# Shaping a nanobody against a GAF and ANTAR domain-containing protein

The surface this nanobody covers combines a helix rich in charged residues, the loop and strand that follow it, and neighbouring hydrophobic patches. It belongs to a GAF and ANTAR domain-containing protein from Nocardiaceae.

Target sequence: MSERRLVHVFEELADALAPGFDTIDLLRTLTHRTVELIAIDAAGILLTDEHGHLTSVASTTEPVHTLEQLEVADARGPCYDCFTAGRPLVNLSRDAASARWPRFQHLSTEVGFGAVHAVPLRLRDQVIGSLNMFCVATGSLSAEDIDTSRALARITAIGLLHKRAASSAQKEAAQLRQALTSRIIIEQAKGMLAESAGCTPAVAFDALRRYARTHGRPLHDVAAEVVHGTLTPPTSG

Starting nanobody: QVQLQESGGGLVQAGGSLRLSCAVSGISSSDYMIYWYRQAPGKQRELVAIIRIRGSTAYADSAKGRFTISRDNTKNTVYLQMDNLKPEDTAVYYCNAQRSYDSYWGQGTQVTVSS

All structures here are computed, and each effect reflects how a prediction model scores the interface, not a measurement. Residues are numbered sequentially along each chain, without an antibody numbering scheme. Each variant is compared with the working design, the best one so far.

## CDR2 and the target's loop

Problem: What does Arg52Tyr do in the binder's CDR2?

Solution: It scores far below the starting design and is dropped. Arg52 forms a salt bridge with target Asp41, whereas the tyrosine variant cannot be placed reliably on the target. A neutral, rigid ring probably makes a poor substitute for a flexible cation here.

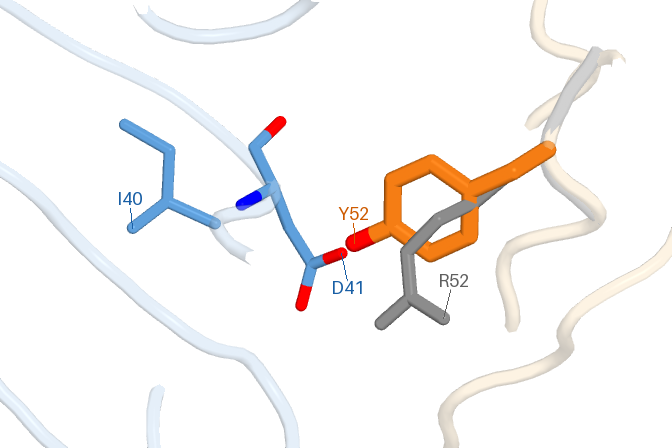
Arg52Tyr on the earlier pose near target Ile40 and Asp41, with the old side chain gray, the new one orange and target residues blue. Throughout, dashed lines are the polar contacts of just the one model drawn; only those that persist from model to model count as bonds in the text.

Problem: How does Arg52Lys + Tyr59Leu, both in CDR2, compare?

Solution: The modelled interaction gets stronger, and this becomes the working design. Lys52 keeps the salt bridge to target Asp41 and adds a hydrogen bond to the backbone of target Ile40, although binder Tyr35 loses its bond to the Asp41 backbone. Position 59 only grazes target Val136 and Ala137, before and after. This variant cannot divide the credit between its changes.

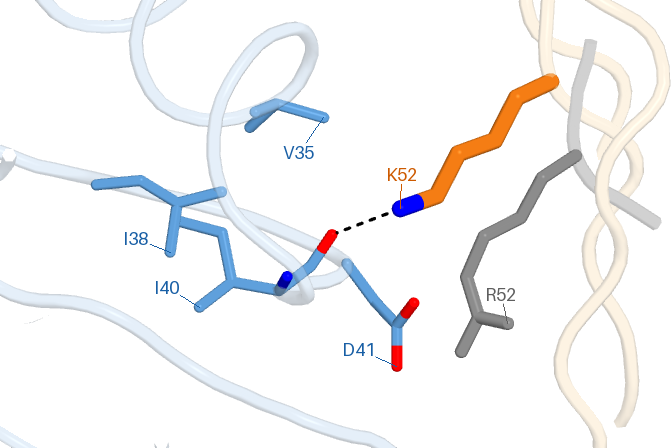
Arg52Lys near target Val35, Ile38, Ile40 and Asp41.

Problem: With Leu59 in place, what follows from Lys52Tyr?

Solution: The variant is far inferior by the score, so lysine stays. Lys52's links to target Ile40 and Asp41 give way to an uncertain binding arrangement. Tyrosine thus fares poorly in both backgrounds, which suggests a local mismatch.

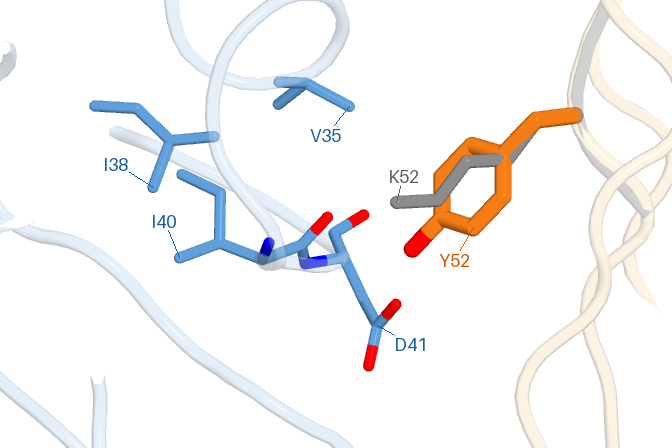
Lys52Tyr on the earlier pose near target Val35, Ile38, Ile40 and Asp41.

## Across the three binding loops

Problem: What happens with Tyr35Asp in CDR1?

Solution: The modelled interaction gets much weaker, and Tyr35 is kept. Its ring rests against target Thr61, which the short aspartate scarcely reaches. Lost packing is a likely cause, perhaps compounded by a negative charge near target Asp41.

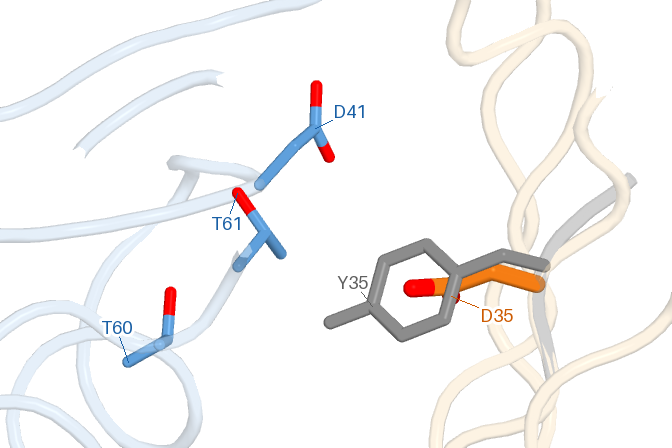
Tyr35Asp near target Asp41, Thr60 and Thr61.

Problem: How does the CDR3 pair Ser100Asp + Tyr101Leu fare?

Solution: It scores far below the working design and is discarded. Position 100 still bonds through its backbone to target His32, and Leu101 lies against target Arg28 as tyrosine does. These similar contacts do not explain the drop, and neither change can be singled out.

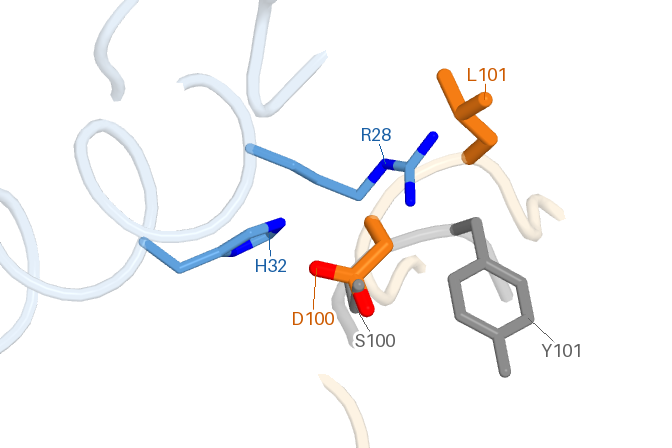
Ser100Asp + Tyr101Leu near target Arg28 and His32.

Problem: What is the effect of Leu59Tyr, which restores the original CDR2 residue?

Solution: The modelled interaction gets weaker, so Leu59 remains. Either residue only brushes target Val136 and Ala137, but elsewhere binder Tyr37 loses its packing on target Pro63, and binder Gln44 on target Leu107. Leucine therefore contributes alongside Lys52, possibly by influencing how the framework sits.

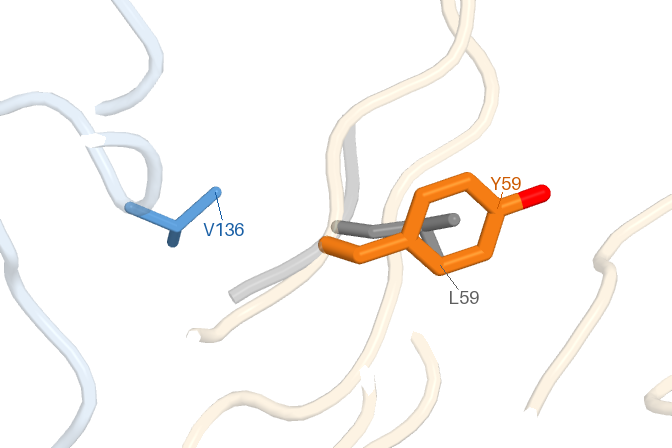
Leu59Tyr near target Val136.

Problem: Where does Met33Arg, in CDR1, leave the design?

Solution: It is superior by the score and is carried forward. Methionine hardly meets target Val35 and Asp41. Arginine packs against Val35, hydrogen-bonds to target His32 and forms a salt bridge with target Glu36, so its length and charge appear to suit the helix.

Nearby, binder Tyr35 regains its bond to the Asp41 backbone, and binder Gln98 settles against His32. Binder Lys52 gives up its salt bridge and gains a bond to the Val35 backbone.

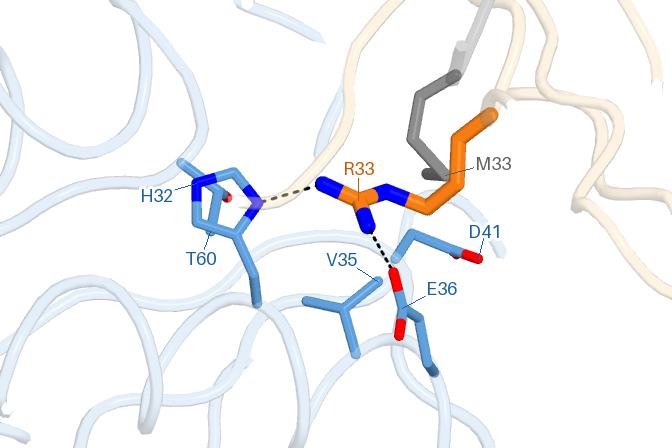
Met33Arg near target His32, Val35, Glu36, Asp41 and Thr60.

## CDR3, CDR2 and the target's helix

Problem: What does Gln98Lys do in CDR3?

Solution: It scores below the working design, which keeps Gln98. Both residues pack on target His32 and hydrogen-bond to the backbone of target Thr60. Lysine also packs on Thr60, while binder Arg33 and Ile53 gain packing on target Glu36. The contacts do not account for the decline, though the added charge may be unwelcome.

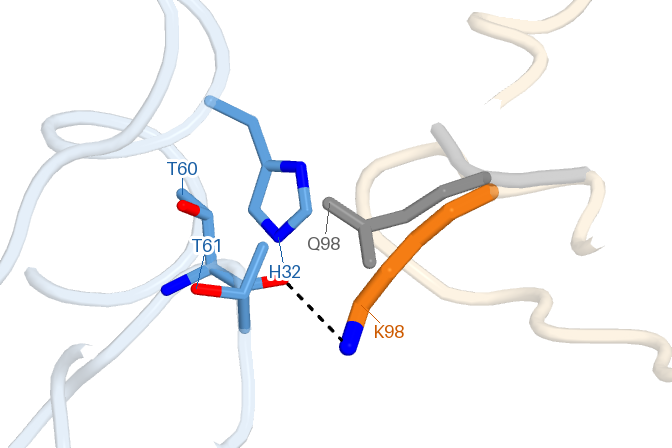
Gln98Lys near target His32, Thr60 and Thr61.

Problem: Back in CDR2, what comes of Lys52Pro?

Solution: The variant is far inferior by the score and is set aside. Lys52 now donates hydrogen bonds to the backbones of target Val35, Ile38 and Ile40, while the proline variant has no dependable docking position. Proline cannot supply those bonds and may also distort the loop.

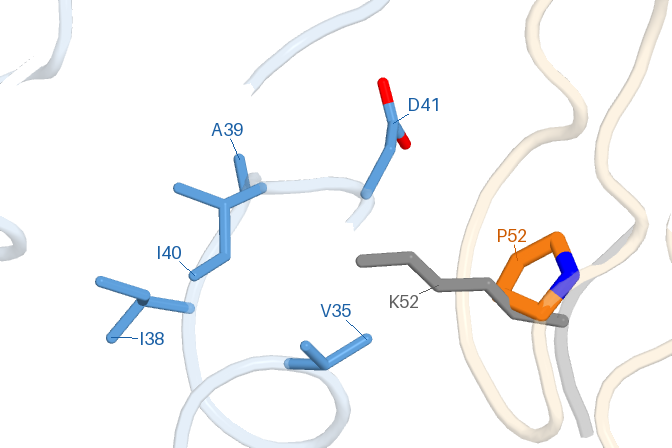
Lys52Pro on the earlier pose near target Val35, Ile38, Ala39, Ile40 and Asp41.

Problem: How does Ser100Glu in CDR3 compare?

Solution: The modelled interaction gets stronger, and Glu100 joins the working design. Serine at this stage simply rests on target His32. Glutamate packs along target Arg28, Thr29 and His32, hydrogen-bonds to Thr29 and forms a salt bridge with target Arg33. This wider engagement apparently outweighs the like charges of nearby target Glu12 and Asp25.

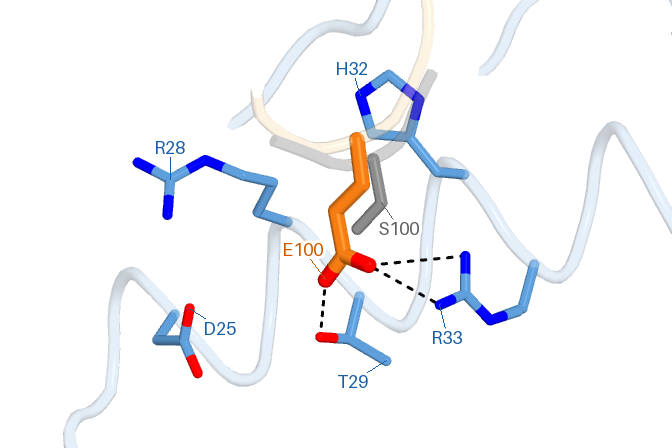
Ser100Glu near target Asp25, Arg28, Thr29, His32 and Arg33.

Problem: What results from Gln98His + Glu100Trp, both in CDR3?

Solution: The pair scores far below the working design and is not kept. His98 retains the bond to the target Thr60 backbone but loses packing on target His32. Trp100 lies on target Thr29, His32 and Arg33 without glutamate's hydrogen bond or salt bridge.

Binder Arg33 also loses its salt bridge to target Glu36, and binder Tyr35 its bond to target Asp41, while binder Lys52 trades the target Val35 backbone for the Asp41 salt bridge. The rings may unsettle this network, but their effects cannot be separated.

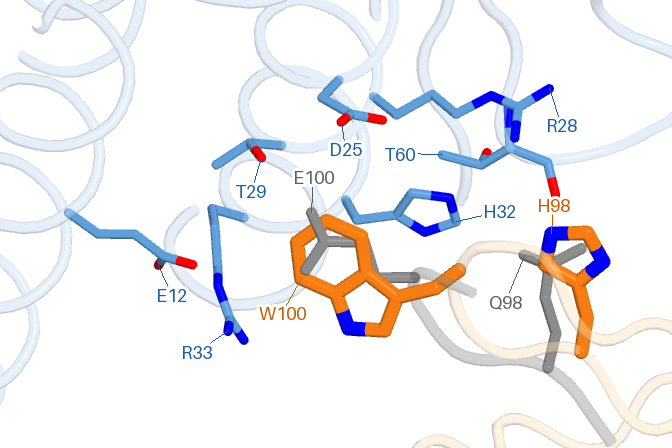
Gln98His + Glu100Trp near target Arg28, Thr29, His32, Arg33 and Thr60.

Problem: What about Glu100Thr?

Solution: It scores about level with the working design, so Glu100 stays. Threonine packs on target Arg28 and His32, giving up the bonds to target Thr29 and Arg33 but also avoiding the like charges. These effects may cancel, and the salt bridge seems dispensable.

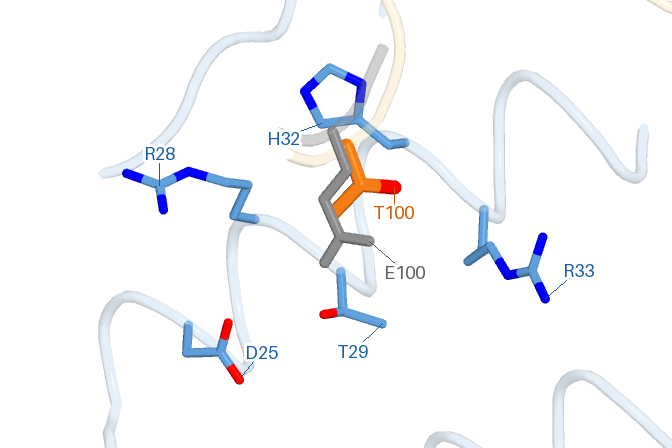
Glu100Thr near target Asp25, Arg28, Thr29, His32 and Arg33.

Problem: How does Ile53Arg in CDR2 affect the interface?

Solution: The modelled interaction is essentially unchanged, and Ile53 is retained. Both side chains only skim target Glu36, and arginine forms no salt bridge. An opposite charge nearby seems to add little without a direct contact.

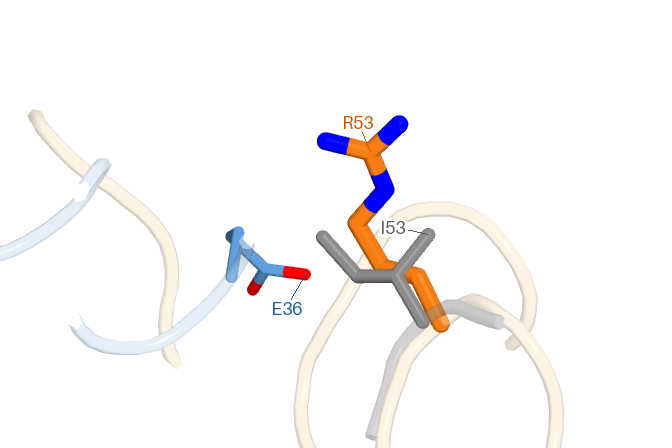
Ile53Arg near target Glu36.

Problem: What happens when Glu100Gly removes that CDR3 side chain?

Solution: The modelled interaction gets much weaker, so glutamate is kept. Backbone bonds to target His32 and Glu36 replace its packing and polar contacts. Binder Arg33 leaves those two residues for target Asp41, and binder Tyr35 loses its packing on target Thr61. Given threonine's result, a side chain lying against the helix may matter more than its charge.

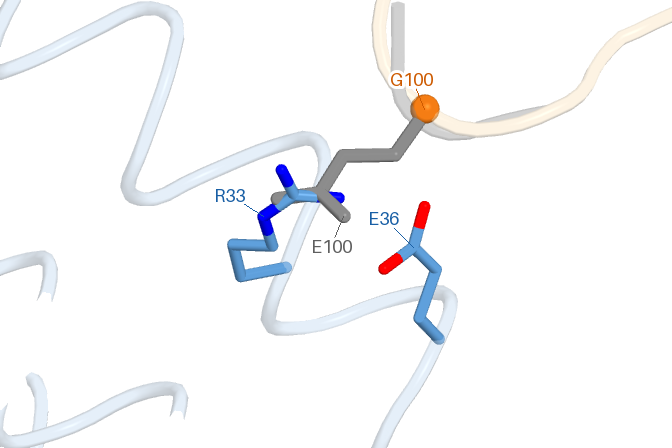
Glu100Gly near target Arg33 and Glu36, with the old binder laid onto the new pose.

Problem: How does Ala58Arg + Gln98Lys, spanning CDR2 and CDR3, fare?

Solution: It is far inferior by the score and is dropped. Ala58 lightly touches target Asp41 and Val136, and Gln98 engages target His32 and Thr60, but the variant yields no trustworthy complex. Gln98Lys alone costs less in an earlier background, so crowding by Arg58 may add to the loss, though that change is never tested alone.

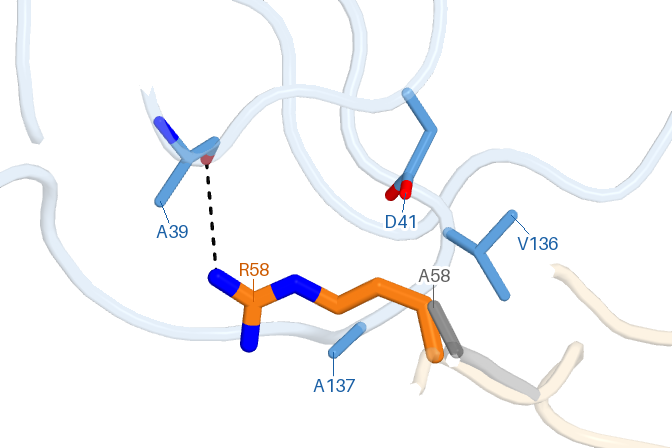
Ala58Arg near target Ala39, Asp41, Val136 and Ala137.

## The whole interface

The best design carries Met33Arg + Arg52Lys + Tyr59Leu + Ser100Glu. It scores far above the starting nanobody, and its interface is predicted with confidence.

Final nanobody: QVQLQESGGGLVQAGGSLRLSCAVSGISSSDYRIYWYRQAPGKQRELVAIIKIRGSTALADSAKGRFTISRDNTKNTVYLQMDNLKPEDTAVYYCNAQREYDSYWGQGTQVTVSS

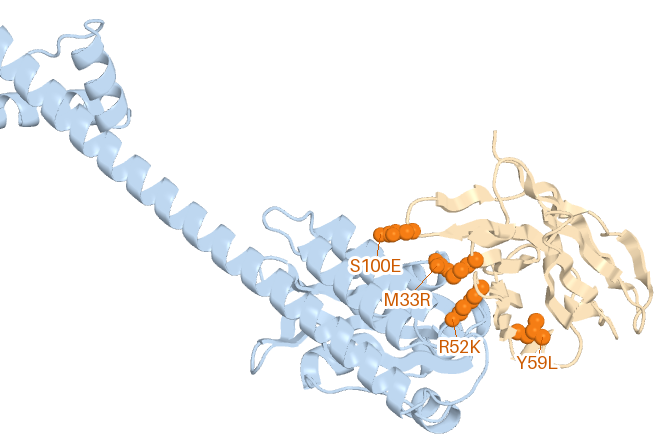
The final complex, with the target pale blue, the binder pale orange and side chains that differ from the start as orange spheres.

Against the target's helix and loop, the predictions favor long, positive side chains: binder Arg33 reaching target His32 and Glu36, and binder Lys52 bonding to the backbones of target Val35, Ile38 and Ile40. They also favor Tyr35 against target Thr61, neutral Gln98 between target His32 and Thr60, and glutamate or threonine at binder position 100 against target Arg28 and His32. Leucine is preferred to tyrosine at 59, while 53 accepts isoleucine or arginine.

Other binder contacts are modelled but never varied alone: Leu47 on target Val111, Phe113 and Val136, Asp61 paired with target Arg94, and Tyr101 on target Asp25 and Arg28.

The predictions disfavor tyrosine or proline at binder position 52, aspartate at 35, lysine at 98 and glycine at 100. The combinations Ser100Asp + Tyr101Leu, Gln98His + Glu100Trp and Ala58Arg + Gln98Lys are likewise predicted to weaken binding.